Side-chain edits in a minibinder against a nuclear transport factor 2 family protein

The starting design was a helical minibinder of 77 residues, set against a nuclear transport factor 2 family protein from Rhodobacterales.

Target sequence: MLAADILQKFVDEMGEAVMRERFDDYRAGVRLPLDILTSVASLTVSTVEDLRGGFDDFTEMLRNRSVTDMIRVVMDAGFESPDCVVGIYETNLLSGDQHVVPPFYSKMWLCRSGDAWQATKIHNTTQDHRWPMLLSRVNPVQWPPKELIQ

Starting binder: MSEKEKKDKEKLIKYFEEYKKMMDNGDRDYDKIKELYDKMKKYSSVASDEIEEYLDFIEWYLEQLEELEELRKDLIP

Predicted complex (target, then binder):
């Protein structure tokens, strides 16, 4: 199985867990402690309670922005070892057919745990200083702007 | 609104439509998006607050693409 196929399946399943607000499914895909890097910070999520808190905040943010679809597209991936996949993927958050924020990118490390894969580290292109990413710098906007339609 | 302002706003609309089409088609060409953004910024004097929010949206995206290149430099599969 190609590393890209492993990562794509993983991020699709995790995205589904997020969109369906199924924390147990999301939790199963994370090996704690989870290391998170952003363009401006390096931080660690060490407990299930902290993971749950961030998960709930993120799912609330998606609801508040009327997100209907979370689509991840793997761009490149490889094996660092037989038991570790690293790759880069794009995330698209959509309300209907419109992006609620521009696409953003993540580098993710997956490690094998028995027959499953778990995320151990993620490096996001966003400028977040904490878990989870809330994308608060960019407000959701409807396209086309009402002013420009006329 | 003057004729110049109306014409400038029509150009601004056209650049936003190009950007939207690129995003819908999955086209992530940094140089092209940067060019569109720079063109739109030239007409920012006729931009409403809503249009300025769209410009902030695109600026943020350009930052994501810049950070993506940093991620790729360390990827050695």
């Amino acid at each position: 199985m190609l590393a890209a196929d492993i990562l794509q399946k993983f991020v699709d399943e995790m995205g589904e867990a997020v969109m369906r607000e199924r924390f147990d499914d999301y939790r199963a895909g994370v090996r704690l402690p989870l290391d998170i890097l952003t363009s401006v910070a390096s931080l660690t999520v060490s407990t299930v309670e902290d993971l749950r808190g961030g998960f709930d905040d993120f799912t609330e943010m998606l609801r508040n922005r009327s997100v209907t679809d979370m689509i991840r597209v793997v761009m490149d991936a490889g094996f660092e070892s037989p038991d570790c996949v690293v790759g880069i993927y794009e995330t698209n958050l959509l309300s209907g057919d419109q992006h609620v924020v521009p696409p953003f990118y993540s580098k993710m490390w997956l490690c094998r745990s028995g027959d499953a894969w778990q995320a151990t580290k993620i490096h996001n292109t966003t400028q977040d200083h904490r878990w989870p990413m809330l994308l608060s710098r960019v407000n959701p906007v409807q396209w086309p702007p009402k002013e420009l339609i006329q | 609104m003057s004729e110049k302002e109306k014409k400038d706003k029509e150009k601004l609309i056209k650049y936003f439509e190009e950007y939207k089409k690129m995003m819908d088609n999955g086209d992530r060409d940094y140089d092209k998006i940067k060019e569109l953004y720079d063109k739109m910024k030239k007409y920012s004097s006729v931009a409403s607050d809503e249009i300025e929010e769209y410009l902030d949206f695109i600026e943020w995206y350009l930052e994501q693409l810049e950070e993506l290149e940093e991620l790729r430099k360390d990827l050695i599969p």

The binder lay against the target mainly through helix 3. Its Y54 met the target loop around W143, while F57, W60 and Y61 gathered around target P102. Further along, binder Q64, L68 and L71 covered the strand surface around target Y105 and nearby T125. Helix 1 reached target W143, E147 and L148, and binder R28 formed a salt bridge with target E90.

All structures and outcomes here were computed, with each effect resting on a model's assessment of the interface and none on measurement. Each trial was built on and compared with the current lead, initially the starting design.

1. K20A, F57W and W60E together were predicted to weaken binding. Binder A20 no longer reached target W143. W57 kept target V101 and P102 but traded H99, V138 and V141 for V100 and N139. Binder W60 had spanned a patch including target P102, F104, L135 and V138, whereas E60 met only Q127. Reduced nonpolar coverage may explain the loss, though no single edit can be blamed.

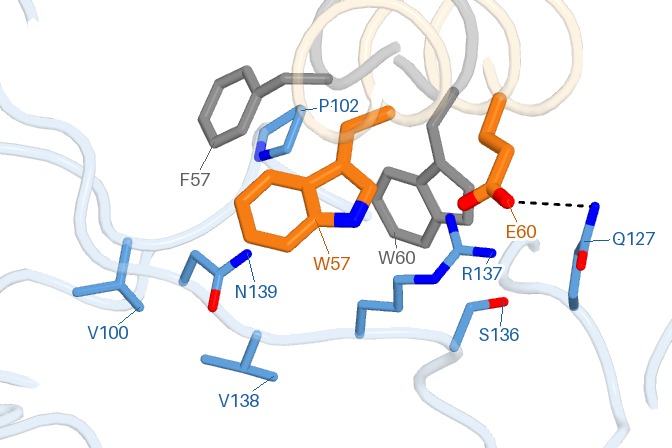
Binder F57W and W60E near target P102, Q127 and V138, with old side chains in gray, new ones in orange and target residues in blue. Only one of the repeated predictions is pictured each time, with dashes for its possible hydrogen bonds; the text counts only contacts that most of the models share.

2. Combining E50I, I51F and Y54M was predicted to weaken binding. Binder I50 only grazed target P145 and E147, and F51 lost the contact with target L148. M54 still rested on target W143, but lacked the tyrosine's reach to V141 and P145 and its hydrogen bonds to the loop backbone. The group apparently loosened the hold on this loop, and the starting design stayed.

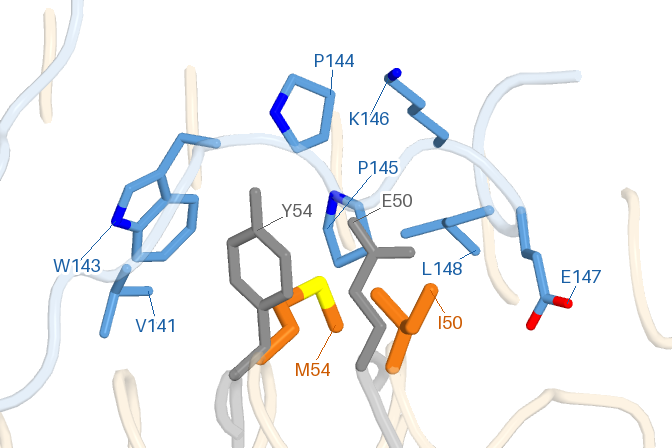
Binder Y54M and E50I beside target V141, W143 and P145.

3. Y61F was predicted to strengthen binding. The binder's ring stayed against target P102 and P103, while its contact and hydrogen bond with target Y105 disappeared. Aromatic faces stack well on proline rings, and the hydroxyl may have cost more to bury than its hydrogen bond repaid. This design became the current lead.

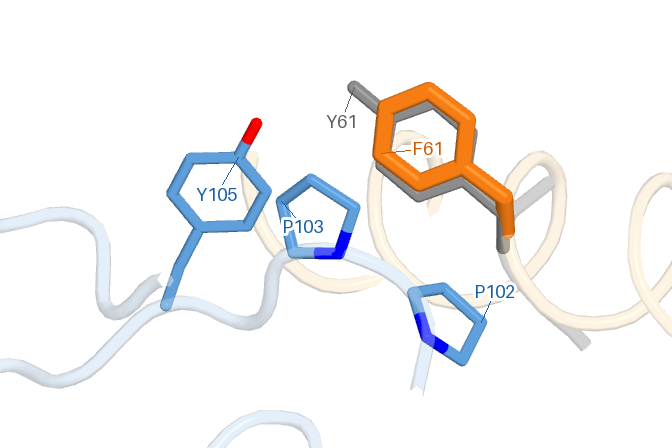
Binder Y61F with target P102, P103 and Y105.

4. E50D left predicted binding about the same. Binder E50 had touched target P145 and hydrogen-bonded to the backbone of K146, and the shorter aspartate held neither contact. Binder Y54 also lost its hydrogen bond to target Q142. These peripheral interactions seemed to contribute little, and the edit was not retained.

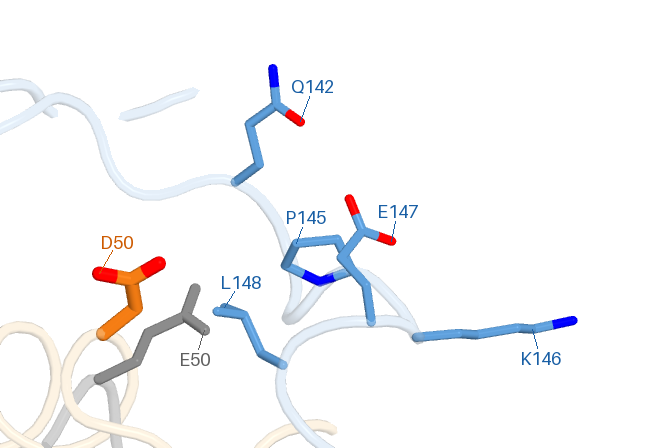
Binder E50D near target P145 and K146.

5. M23F, E50D and L75F were jointly predicted to strengthen binding. Binder F23 kept the methionine's contact with target P103 and added H99. Binder L75 had no stable partner in the current lead, whereas F75 lay across target D76, A77, V86, G87 and I88, where small and aliphatic residues could accommodate a flat ring. D50 again made no lasting contact. Since E50D alone had been neutral, the gain probably came from one or both phenylalanines. All three edits entered the current lead.

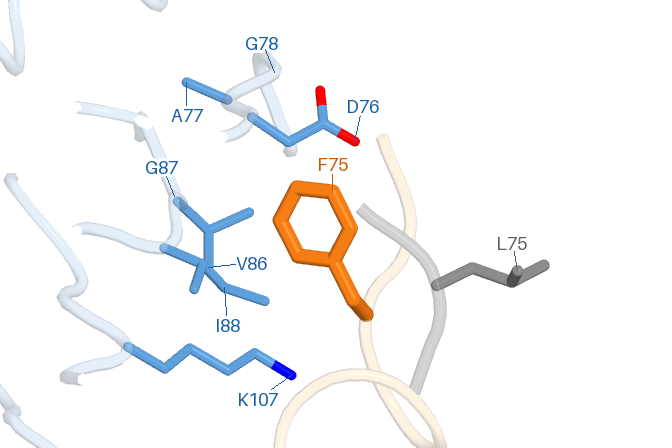
Binder L75F against target D76, A77, V86, G87 and I88.

6. With F23N, L68H and D74Q, binding was predicted to weaken greatly. The binder adopted a different pose, in which N23 left target H99 and P103 for S39 and V40. Binder Q74, replacing an aspartate that had brushed target K107, met P102 and Q127. H68 stayed by target M75 and Y105 and hydrogen-bonded to the latter. Making two hydrophobic contact residues polar may have unsettled the original placement.

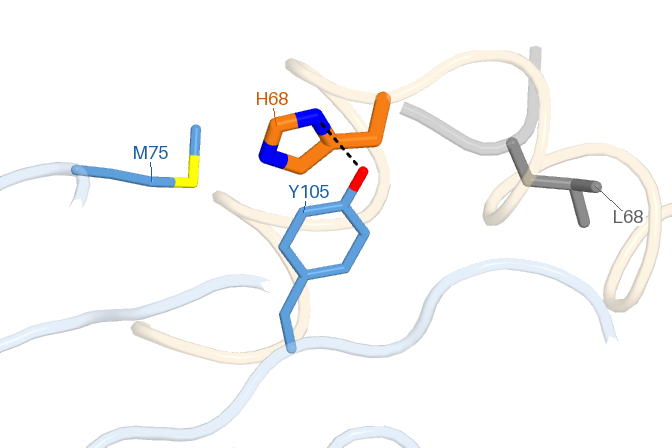
Binder L68H with target M75 and Y105, the old binder laid onto the new pose.

7. The set K20R, F23N and E67K was predicted to weaken binding. Binder R20 lost target W143, and N23 gave up target P103 and only skimmed H99. K67 touched target S39 and T125 just as the glutamate had, despite the reversed charge. Removal of the ring at binder position 23 was a plausible cause, shared with the previous trial, but it was not isolated.

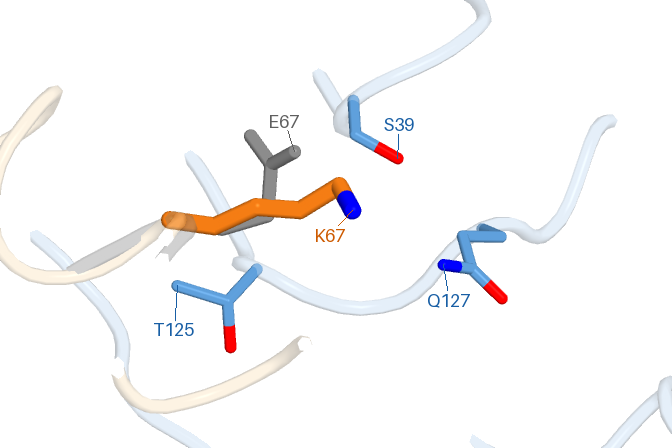
Binder E67K near target S39, T125 and Q127.

8. Y19R alone was predicted to weaken binding sharply. Binder Y19 had made no consistent target contact, and R19 only brushed target W143, yet the pose changed. Direct contacts did not explain this result. The tyrosine may have supported the binder's own helical packing, a job for which a charged, flexible arginine is poorly suited.

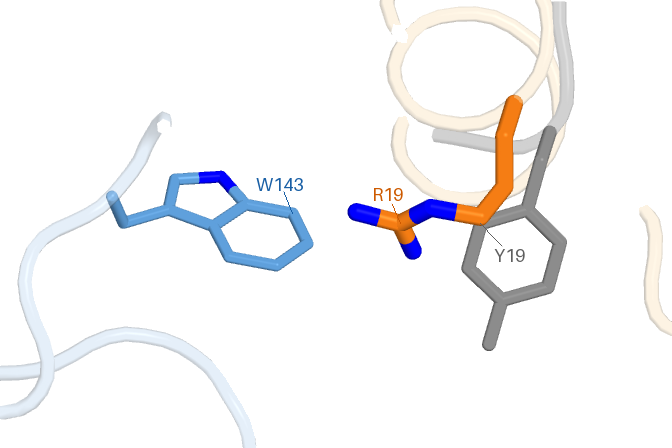
Binder Y19R near target W143, the old binder laid onto the new pose.

9. F61V was predicted to weaken binding. Binder F61 had covered target P102 and P103, but valine reached only P102, and binder L71 lost its backbone hydrogen bond to target K107. Hydrophobicity alone appeared insufficient here. Valine is smaller and less comfortable in a helix, and either could have mattered.

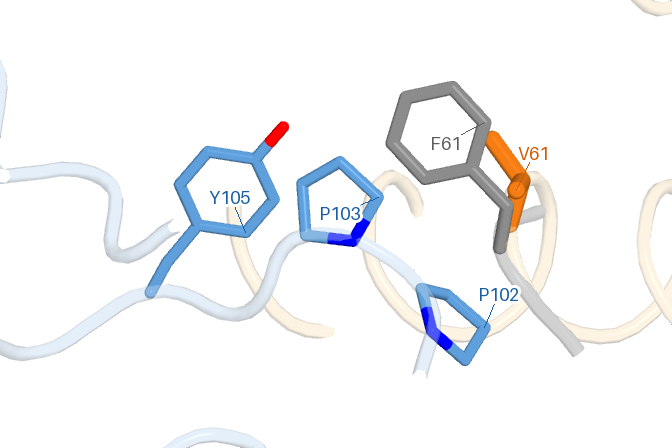
Binder F61V beside target P102, P103 and Y105.

10. Y54H, F61A and L71W together were predicted to weaken binding by a large margin. Binder H54 kept target V141 and W143, adding P145 and a hydrogen bond to the Q142 backbone. W71 extended the leucine's reach to target I88 and N124, but lacked its backbone hydrogen bond to K107. A61, like valine before it, lost target P103. That fitted the previous trial, though the other edits may also have hurt despite their added contacts.

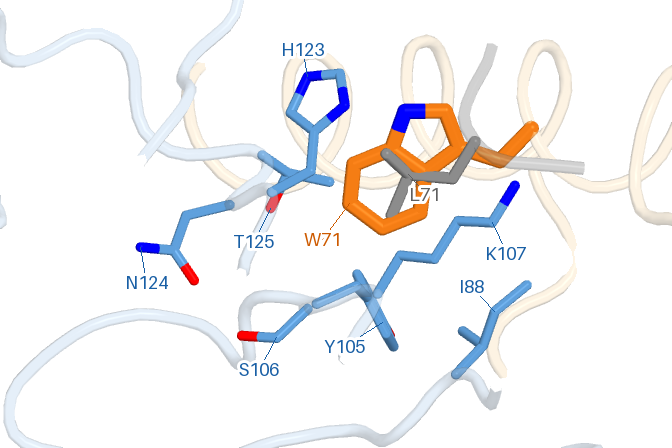
Binder L71W among target I88, Y105, K107, H123 and N124.

11. E53S, Y54S and W60G produced essentially no change in predicted binding. Binder G60 gave up nearly all the tryptophan's contact with target V101, P102, R137 and V138. Meanwhile S53 hydrogen-bonded to the backbone of target V141, which the glutamate had scarcely reached, and S54 exchanged contact with W143 for hydrogen bonds to the V141 and Q142 backbone. Small polar residues may have let the loop approach and offset the lost rings, or those rings mattered less than their size suggested. The current lead stood.

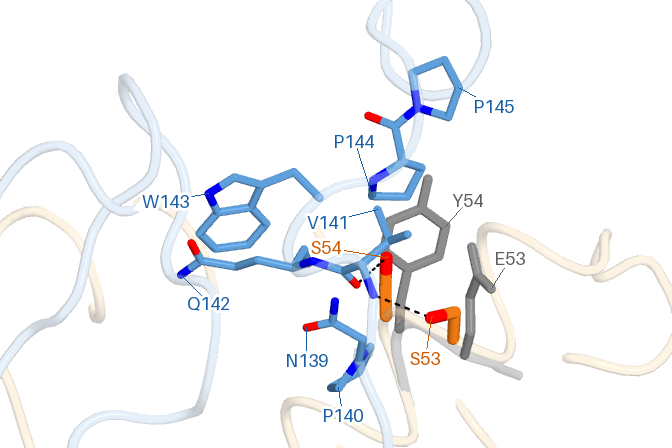
Binder Y54S and E53S along the target loop containing V141, Q142 and W143.

12. The single edit L71N was predicted to weaken binding severely. Binder L71 had nestled among target Y105, S106, K107, H123 and T125. With asparagine the pose changed, and the residue made only glancing contact with target F79 and E80. Because the two side chains are similar in size, the leucine's nonpolar surface was probably what anchored this end of helix 3.

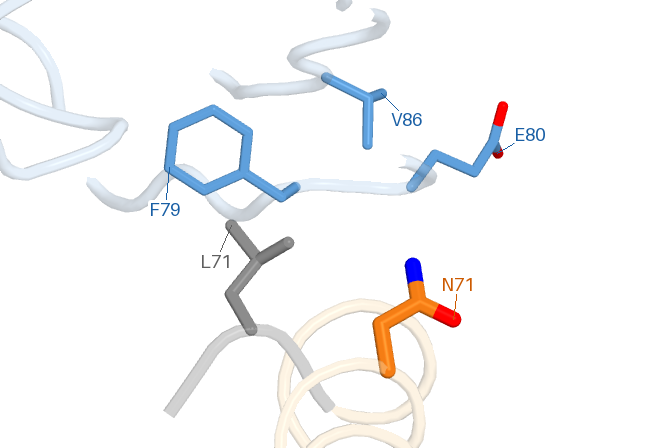
Binder L71N with target F79, E80 and V86, the old binder laid onto the new pose.

13. After Y54T, predicted binding was much as before. Binder T54 kept target W143 and exchanged V141 for P144. This isolated change suggested that the loop did not need an aromatic partner at this position, consistent with the serine in trial 11. The edit was not carried forward.

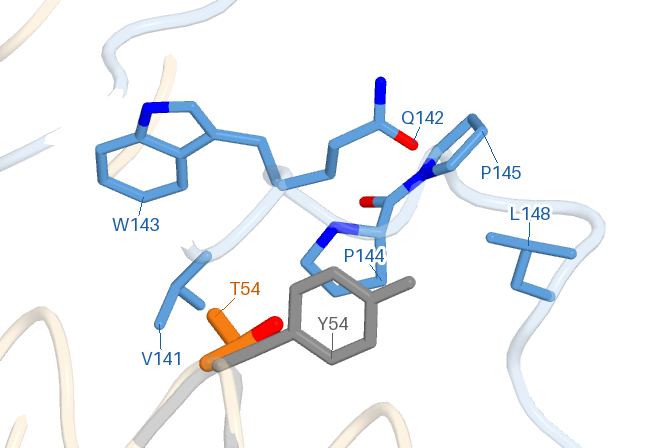
Binder Y54T near target V141, W143 and P144.

14. I13T made no appreciable difference to predicted binding. Binder I13 had no persistent target contact in the current lead, while T13 touched target L148. An extra contact at this edge apparently offered little, and the isoleucine stayed.

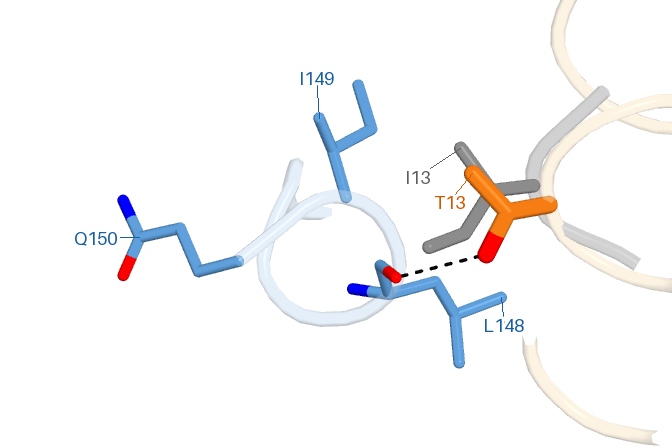
Binder I13T beside target L148, I149 and Q150.

15. I51F, E53F and E67Q left predicted binding roughly level. Binder F51 reached target L148 where the isoleucine had no regular partner, and F53 turned a marginal contact with target V141 into a steady one. Q67 kept target S39 and T125, so that contact did not seem to need a negative charge. With no net benefit from the added rings, the current lead remained.

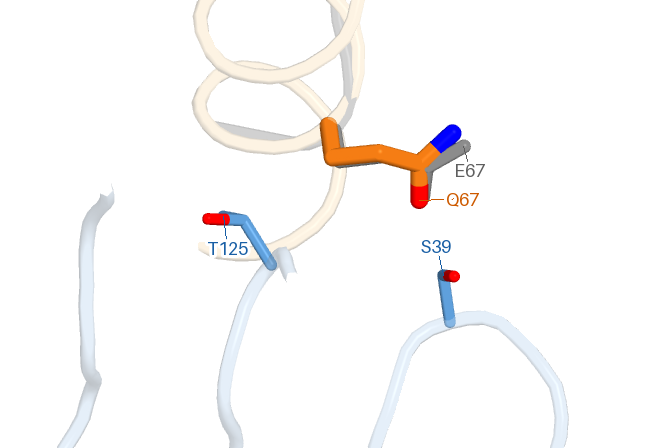
Binder E67Q with target S39 and T125.

16. E17D, I51M and F61I were predicted to weaken binding substantially. Binder D17 lightly touched target L148 and M51 reached P145 and E147, both from positions previously without stable contacts. I61 kept target P103 but lost P102, while binder F57 lost target V101 and binder L71 lost target Y105. Again an aliphatic residue at position 61 covered only part of the proline pair, making it a likely but unproven contributor.

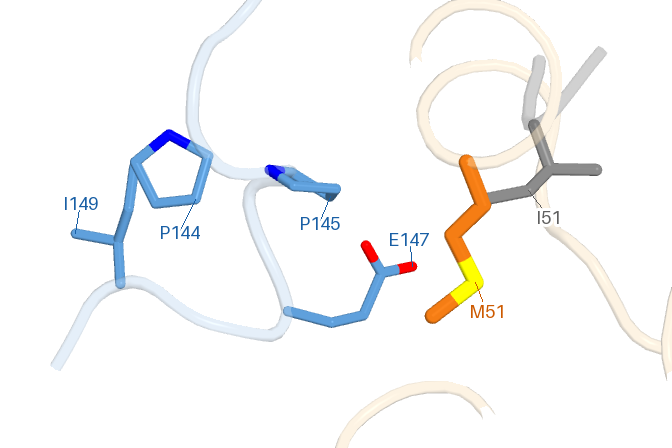
Binder I51M near target P144, P145 and E147.

17. K20R had a negligible effect on predicted binding. Binder R20 lay against target W143 as the lysine had, and both long, cationic side chains suit an indole ring. This suggested that the loss in trial 7 owed more to F23N or E67K. The lysine was kept.

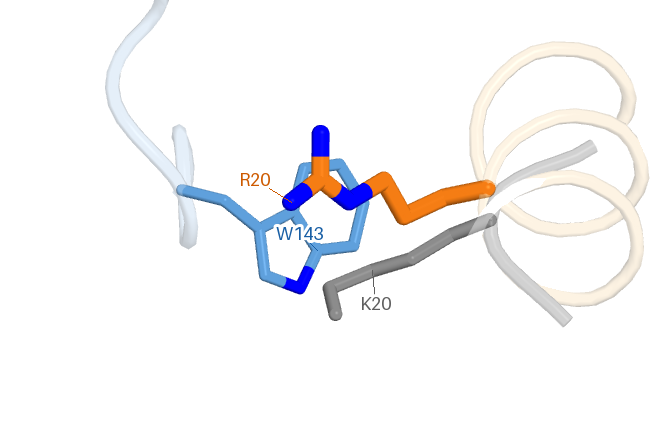
Binder K20R against target W143.

The best design overall came from trial 5 and carried M23F, E50D, Y61F and L75F. It was predicted to bind far more strongly than the starting design, with a confidently modelled interface.

Final binder: MSEKEKKDKEKLIKYFEEYKKMFDNGDRDYDKIKELYDKMKKYSSVASDDIEEYLDFIEWFLEQLEELEELRKDFIP

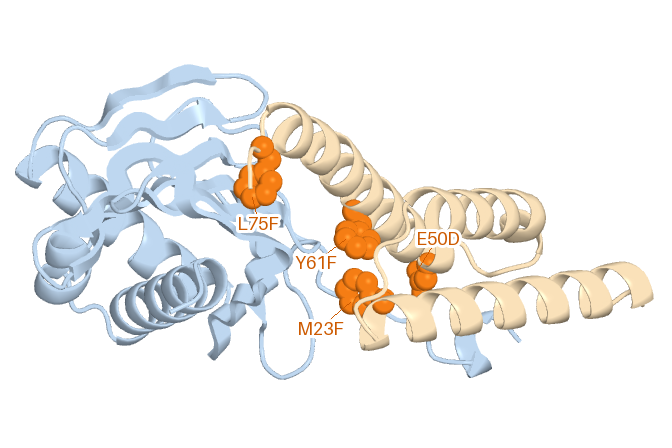
The whole final complex, with the target in pale blue, the binder in pale orange and side chains that differ from the start as orange spheres.

For this target, the predictions favored nonpolar coverage of the P102 and P103 pair and of the strands around Y105. The clearest preferences were phenylalanine at binder position 61, spanning both prolines, and leucine at 71, beside target K107 and H123. Phenylalanines at binder 23 and 75 were favored as a pair, facing target H99 and P103 and the V86 to I88 strand respectively. Binder F57, Q64, L65 and L68 filled out this surface, and R28 paired with target E90, though none was tested alone.

The target loop from V141 to L148 was more forgiving, accepting aspartate at binder 50, threonine at 54 and arginine at 20, but extra contacts there brought no evident gain. The predictions argued against small or branched aliphatic residues at binder 61, asparagine at 71 and probably at 23, and arginine in place of Y19, a residue that mattered even without a steady contact with the target.